Client: The target is a bAvd-like domain-containing protein from the Patescibacteria group: MQGKFDDILSLAFATQKFLPGGEQVLRRNDIVVAMAEPLNSLSLSLSLSLEKASILQRIKEGYLLWVDIVPHIPKGGRYTIGTRIENKFLDLLEQSYLAYFTPREKRAEKISQCILTMDTLKFLVYVAWEGKLITHKQYTLMAPKLDEIGKMFGGWKISLNNPDKKNRSLG

The starting design is an 85-residue minibinder: MSEEVKEMLKDVSGERRALMLMIVDILLKAFDVLDILDEMGEDDEELERNIITFGQAAMKLFSEKENETFKKVLKERHRERRERR

In silico complex, binder last:
């Protein structure tokens, strides 16, 4: 990560033409006008960065697939295990979102909570399939997505404990 | 923060210093997001581009001397955040 920071900073300084604007007395309105669009673009990118987090994206995909499955579940299971699974997907989304904003020293604990929720979700989907509440085709679409999400949480937790990934200049 | 950088900041007027530090805070938060994405094995090229564009727009607000201070404050604060205990 240090290398990417240095690269980005170098590009910003290297491509900027030196301008005398900082020696001029700039009024607050002039600063707002100059910075409004760059700040808006950065703020949007930061907000959208959550959608670039592939773990969050994969959970959203699994949830939306589940939403597509629910109407086909027999009524006796739809509002019991069907709702329970839907809520577990939402719990997982919420917990993953919170882990994203959790300080580094506590983030591993939050990821472990996500893993527990993920494992519970996998089991419930398996039970729904074993009980014939979802079809074999539906299960074969869902199960690999849940396995991928679980591997991504494991990888995220391992990456958090490996500082070499953050310091690419060790070579 | 080093004494050299503290002295450089004293040479920046109070209002401009406050603006500079606000911009530094915004950039540091953006780099924190890139760090989290890197932990997940992700790249966000749009965020990287917008960091560069925002940084360039910010540098246009400051003189060459003020930008020397801005760069050093940003680098030192970034290093300190990576080395927190």

Where do they meet?

Consultant: Mainly along target helices bearing Phe5, Ile8, Phe13, Met35, Leu42 and Leu46, and at a patch around Tyr100, Arg104 and Trp156. All structures and binding effects here are predicted, not measured.

Client: The first candidate swaps L61Y and L74V into the binder. Leu61 touches target Leu26 and Met35; Leu74 touches target Phe5. What happens?

Consultant: The modelled interface holds about level, so the start remains the incumbent. Tyr61 additionally reaches target Leu19, Ile31 and Ala34, while Val74 shifts to target Leu9. Broader contact brings no net benefit.

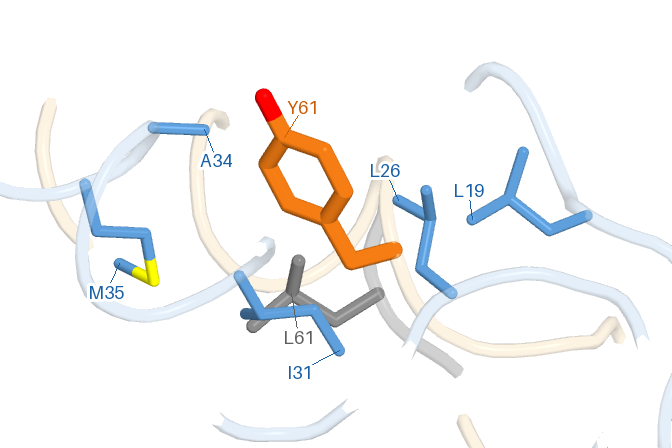
L61Y beside target Leu19, Leu26, Ile31, Ala34 and Met35, with the old side chain gray, the new orange and the target blue. Each close-up shows one of several predicted models, with close polar atoms joined by dashes; some don't hold up in repeat predictions, and the text doesn't count them.

Client: What about L61Y with R82V? Binder Arg82 only grazes target Met1 and Gln2.

Consultant: The calculation disfavors the pair and finds no reliable binding arrangement. Since Tyr61 was tolerated before, suspicion falls on Val82, but neither swap is isolated.

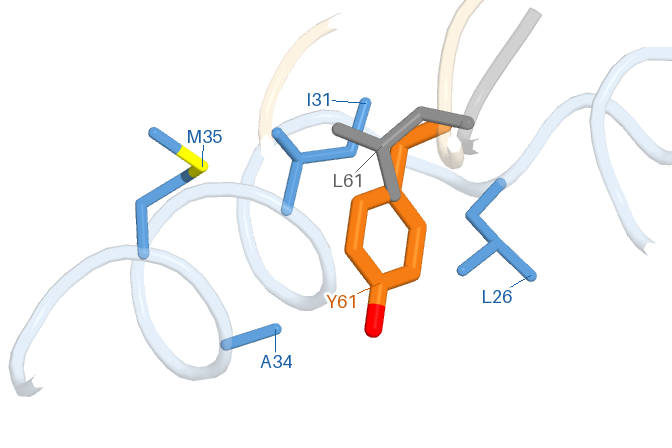
L61Y with target Leu26, Ile31, Ala34 and Met35.

Client: And F31L with E48M? Binder Phe31 rests on target Phe5 and Ile8; Glu48 lies against target Ile8 and salt-bridges target Lys4.

Consultant: The modelled interface deteriorates sharply, leaving the binder's placement uncertain. Losing an aromatic ring and a charge pair together may undermine this patch.

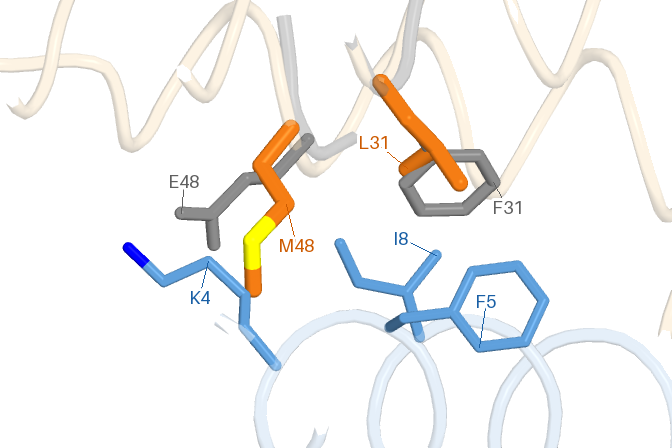
F31L and E48M, laid onto the earlier pose, with target Lys4, Phe5 and Ile8.

Client: How about G55I? Gly55, in the binder's third helix, makes no consistent target contact.

Consultant: This is favored by the calculation and becomes the incumbent. Ile55 nestles against target Ala12 and Phe13. It probably fills a hydrophobic gap, and replacing glycine may also steady the helix.

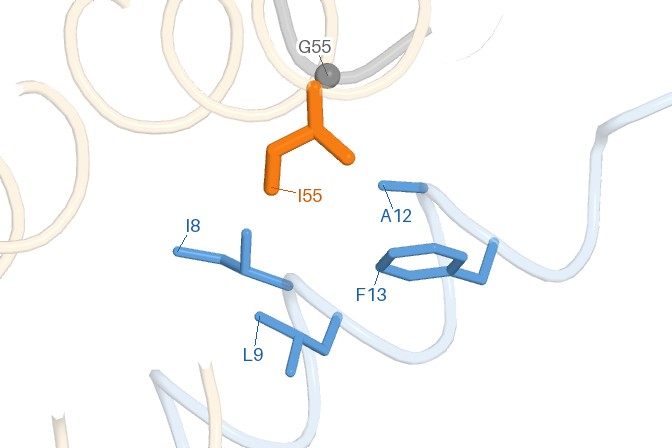
G55I with target Ile8, Leu9, Ala12 and Phe13.

Client: What does E48I do, given binder Glu48's contacts with target Lys4 and Ile8?

Consultant: The modelled interface is essentially unchanged, and Glu48 stays. Isoleucine touches both residues without the salt bridge, so that charge pair looks dispensable. This hints that F31L drove the earlier deterioration, though methionine may behave differently from isoleucine.

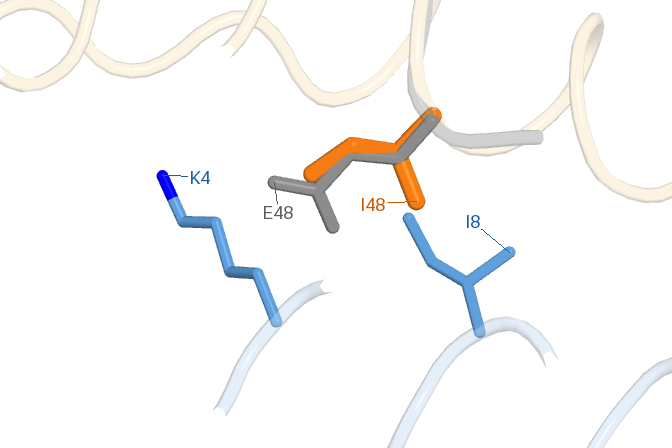
E48I with target Lys4 and Ile8.

Client: Binder Phe70 leans on target Phe13. How does F70L fare?

Consultant: The calculation is indifferent, and the incumbent stands. Leucine keeps that contact, suggesting a ring is optional here.

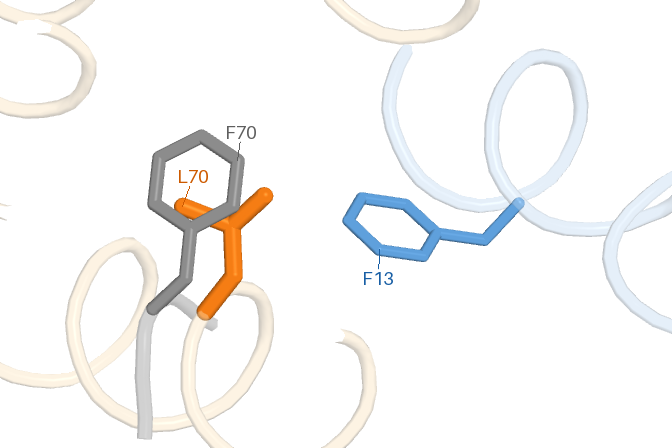
F70L with target Phe13.

Client: And S63P, in a binder loop where Ser63 brushes target Gly22?

Consultant: The modelled interface scarcely changes, so serine is kept. Proline just skims target Leu19, and the loop apparently accommodates its rigidity.

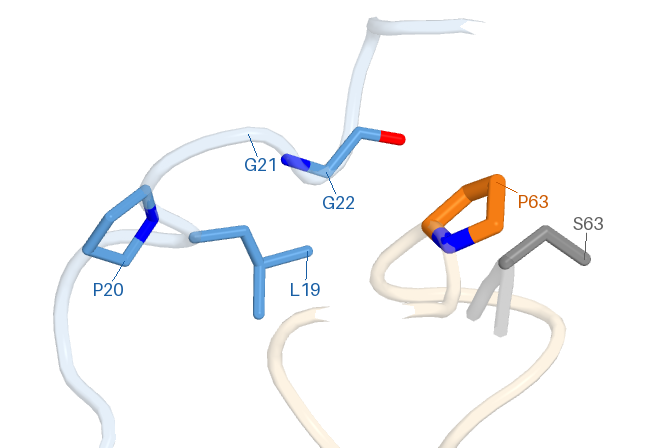
S63P with target Leu19, Pro20, Gly21 and Gly22.

Client: What about M59P? Met59, in the binder's third helix, touches target Phe13, Gln16 and Leu19.

Consultant: It is strongly disfavored by the calculation, with no dependable pose. Proline lacks a backbone hydrogen-bond donor, so it likely distorts the helix while also removing methionine's long nonpolar reach.

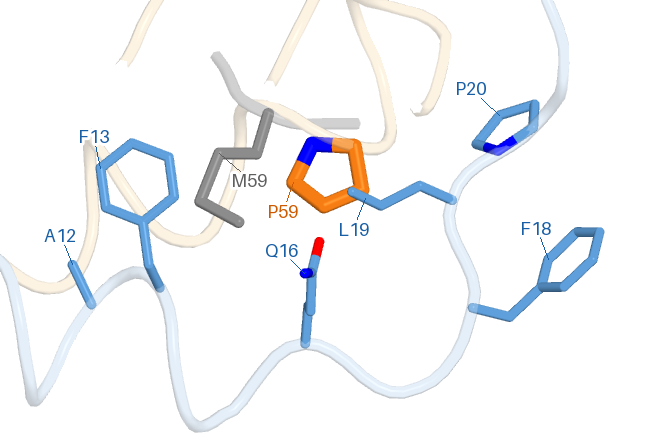
M59P, laid onto the earlier pose, with target Ala12, Phe13, Gln16, Phe18, Leu19 and Pro20.

Client: Take E42D with E64P. Binder loop residue Glu42 hydrogen-bonds to the side chain and backbone of target Ser54; Glu64 has no lasting target contact.

Consultant: The modelled interface improves, and both swaps enter the incumbent. Asp42 keeps those bonds and adds contact with target Lys52 and Ala53, as does binder Leu37. Pro64 grazes target Gln16. The shorter acid may draw the loop closer, and proline may suit the start of the fourth helix, but their contributions cannot be separated.

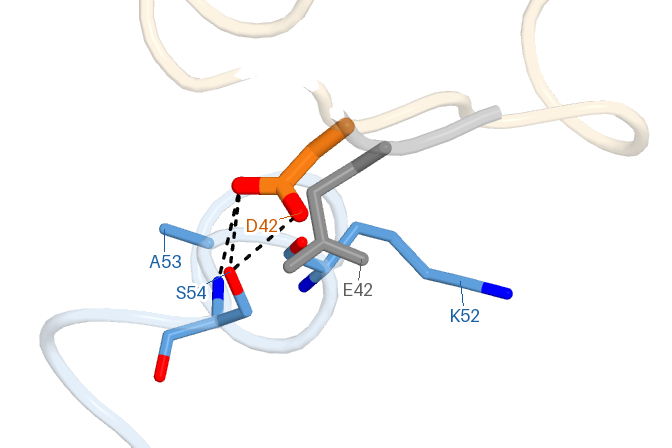
E42D with target Lys52, Ala53 and Ser54.

Client: Binder His78 sits against target Phe5. What comes of H78R?

Consultant: The calculation disfavors it. Arginine still touches that ring, but distant binder contacts with target Lys52 and Ala53 lapse. The local contacts do not explain why.

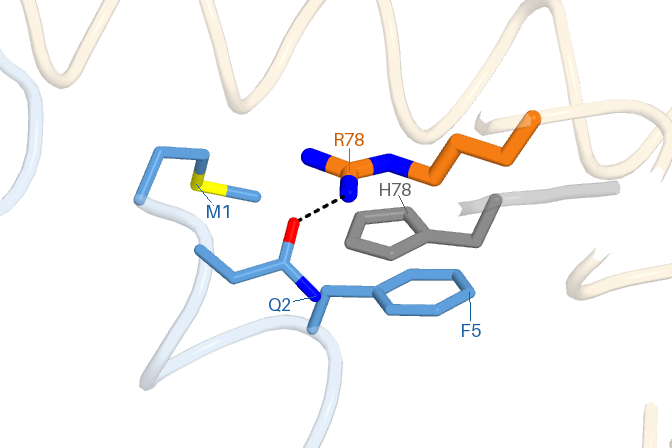
H78R with target Met1, Gln2 and Phe5.

Client: And A57M with P64H? Binder Ala57 touches target Met35 and Pro38, while Pro64 skims target Gln16.

Consultant: Here the modelled interface deteriorates, and both are dropped. Met57 contacts only Pro38; His64 lies against Gln16 and hydrogen-bonds to it through its own backbone. Methionine may be too bulky, or proline's rigidity may be missed.

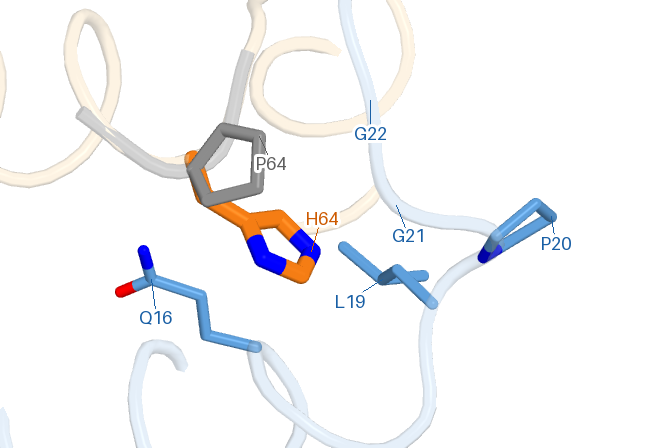
P64H with target Gln16, Leu19, Pro20, Gly21 and Gly22.

Client: What of N50K? Binder Asn50 hydrogen-bonds to the target's Ser41 backbone and Ser45, and touches target Leu42.

Consultant: The swap is disfavored by the calculation. Lysine touches all three and bonds to the Ser41 side chain, but loses both original hydrogen bonds. A compact amide, able to donate and accept, probably fits these serines better.

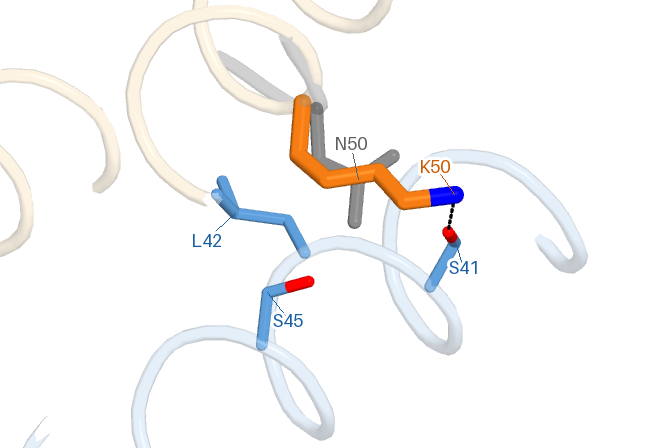
N50K with target Ser41, Leu42 and Ser45.

Client: How does I36V fare? Ile36, in the binder's second helix, contacts target Tyr100 and Arg107.

Consultant: The modelled interface improves, giving a new incumbent. Valine retains only Tyr100, and elsewhere binder Arg84 gains a salt bridge with target Glu105. A smaller side chain may let this region settle more comfortably.

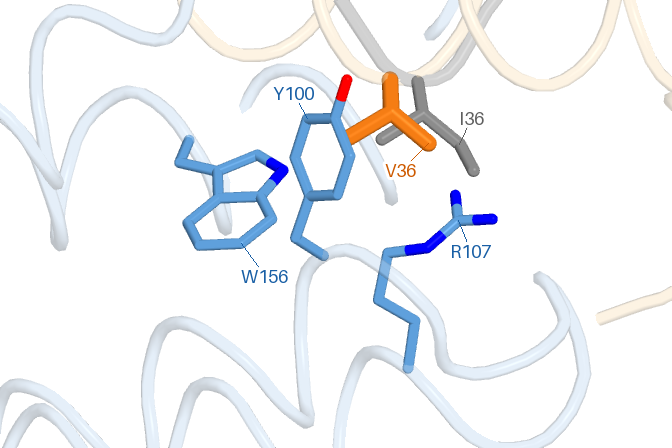
I36V with target Tyr100, Arg107 and Trp156.

Client: Consider K71E with H78R. Binder Lys71 touches target Phe13, and His78 target Phe5.

Consultant: The calculation rates this about even with the incumbent, which stays. Both replacements keep those partners. Glu71 might offset Arg78's added charge, though the contacts do not show it.

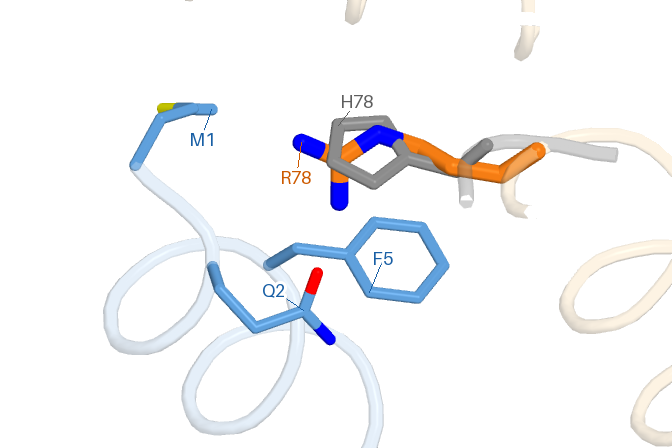
H78R, in the candidate carrying K71E, with target Met1, Gln2 and Phe5.

Client: And H78R alone on this incumbent, again replacing the histidine beside target Phe5?

Consultant: The modelled interface deteriorates. Arg78 keeps Phe5 and adds a hydrogen bond to target Gln2, but binder Arg84 loses its salt bridge. Arginine alone is now disfavored in two backgrounds, consistent with K71E having compensated.

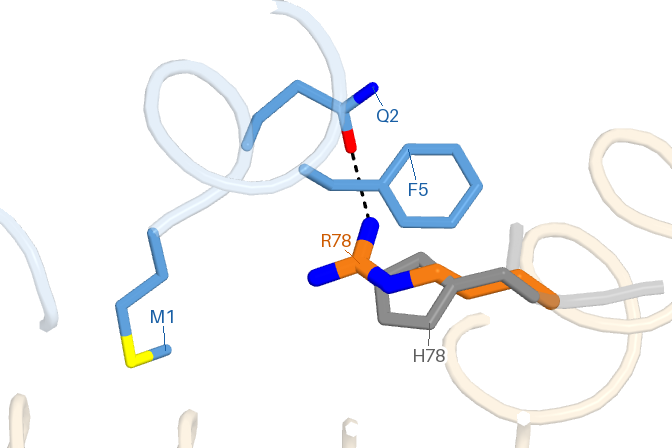
H78R with target Met1, Gln2 and Phe5.

Client: Which design comes out best?

Consultant: The one carrying I36V, E42D, G55I and E64P, whose confidently modelled interface is greatly improved over the start: MSEEVKEMLKDVSGERRALMLMIVDILLKAFDVLDVLDEMGDDDEELERNIITFIQAAMKLFSPKENETFKKVLKERHRERRERR

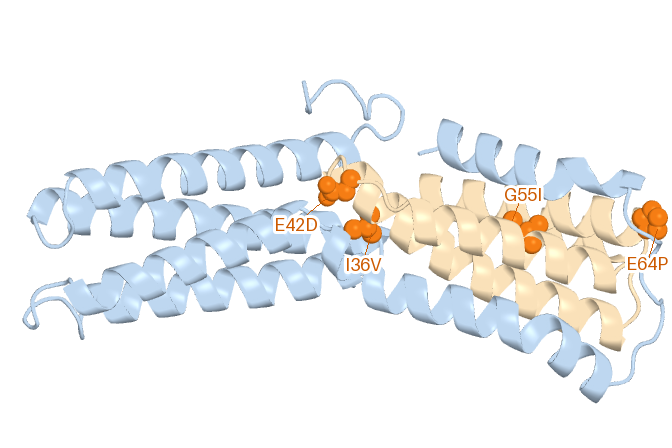
The final complex, target pale blue and binder pale orange, with side chains that differ from the start as orange spheres.

Client: So what does this target want from a binder?

Consultant: The predictions favor nonpolar side chains along its helices: binder Phe31 against target Phe5 and Ile8, Ile55 and Met59 against target Phe13, and Phe54 against target Met35, Pro38 and Leu42. Near target Tyr100, they prefer valine to isoleucine at binder position 36.

Polar contacts surround this core. Binder Asn50 bonds to target Ser41 and Ser45, Asp42 to target Ser54, and Glu39 pairs with target Arg104 and Arg107. Asp42 is favored in combination with Pro64, while Phe54 and Glu39 are supported only by their contacts.

In the binder, the predictions argue against proline at helical position 59, lysine at 50 and arginine alone at 78. They also caution against shrinking Phe31, enlarging Ala57 or replacing Arg82, though each was tried only alongside another swap.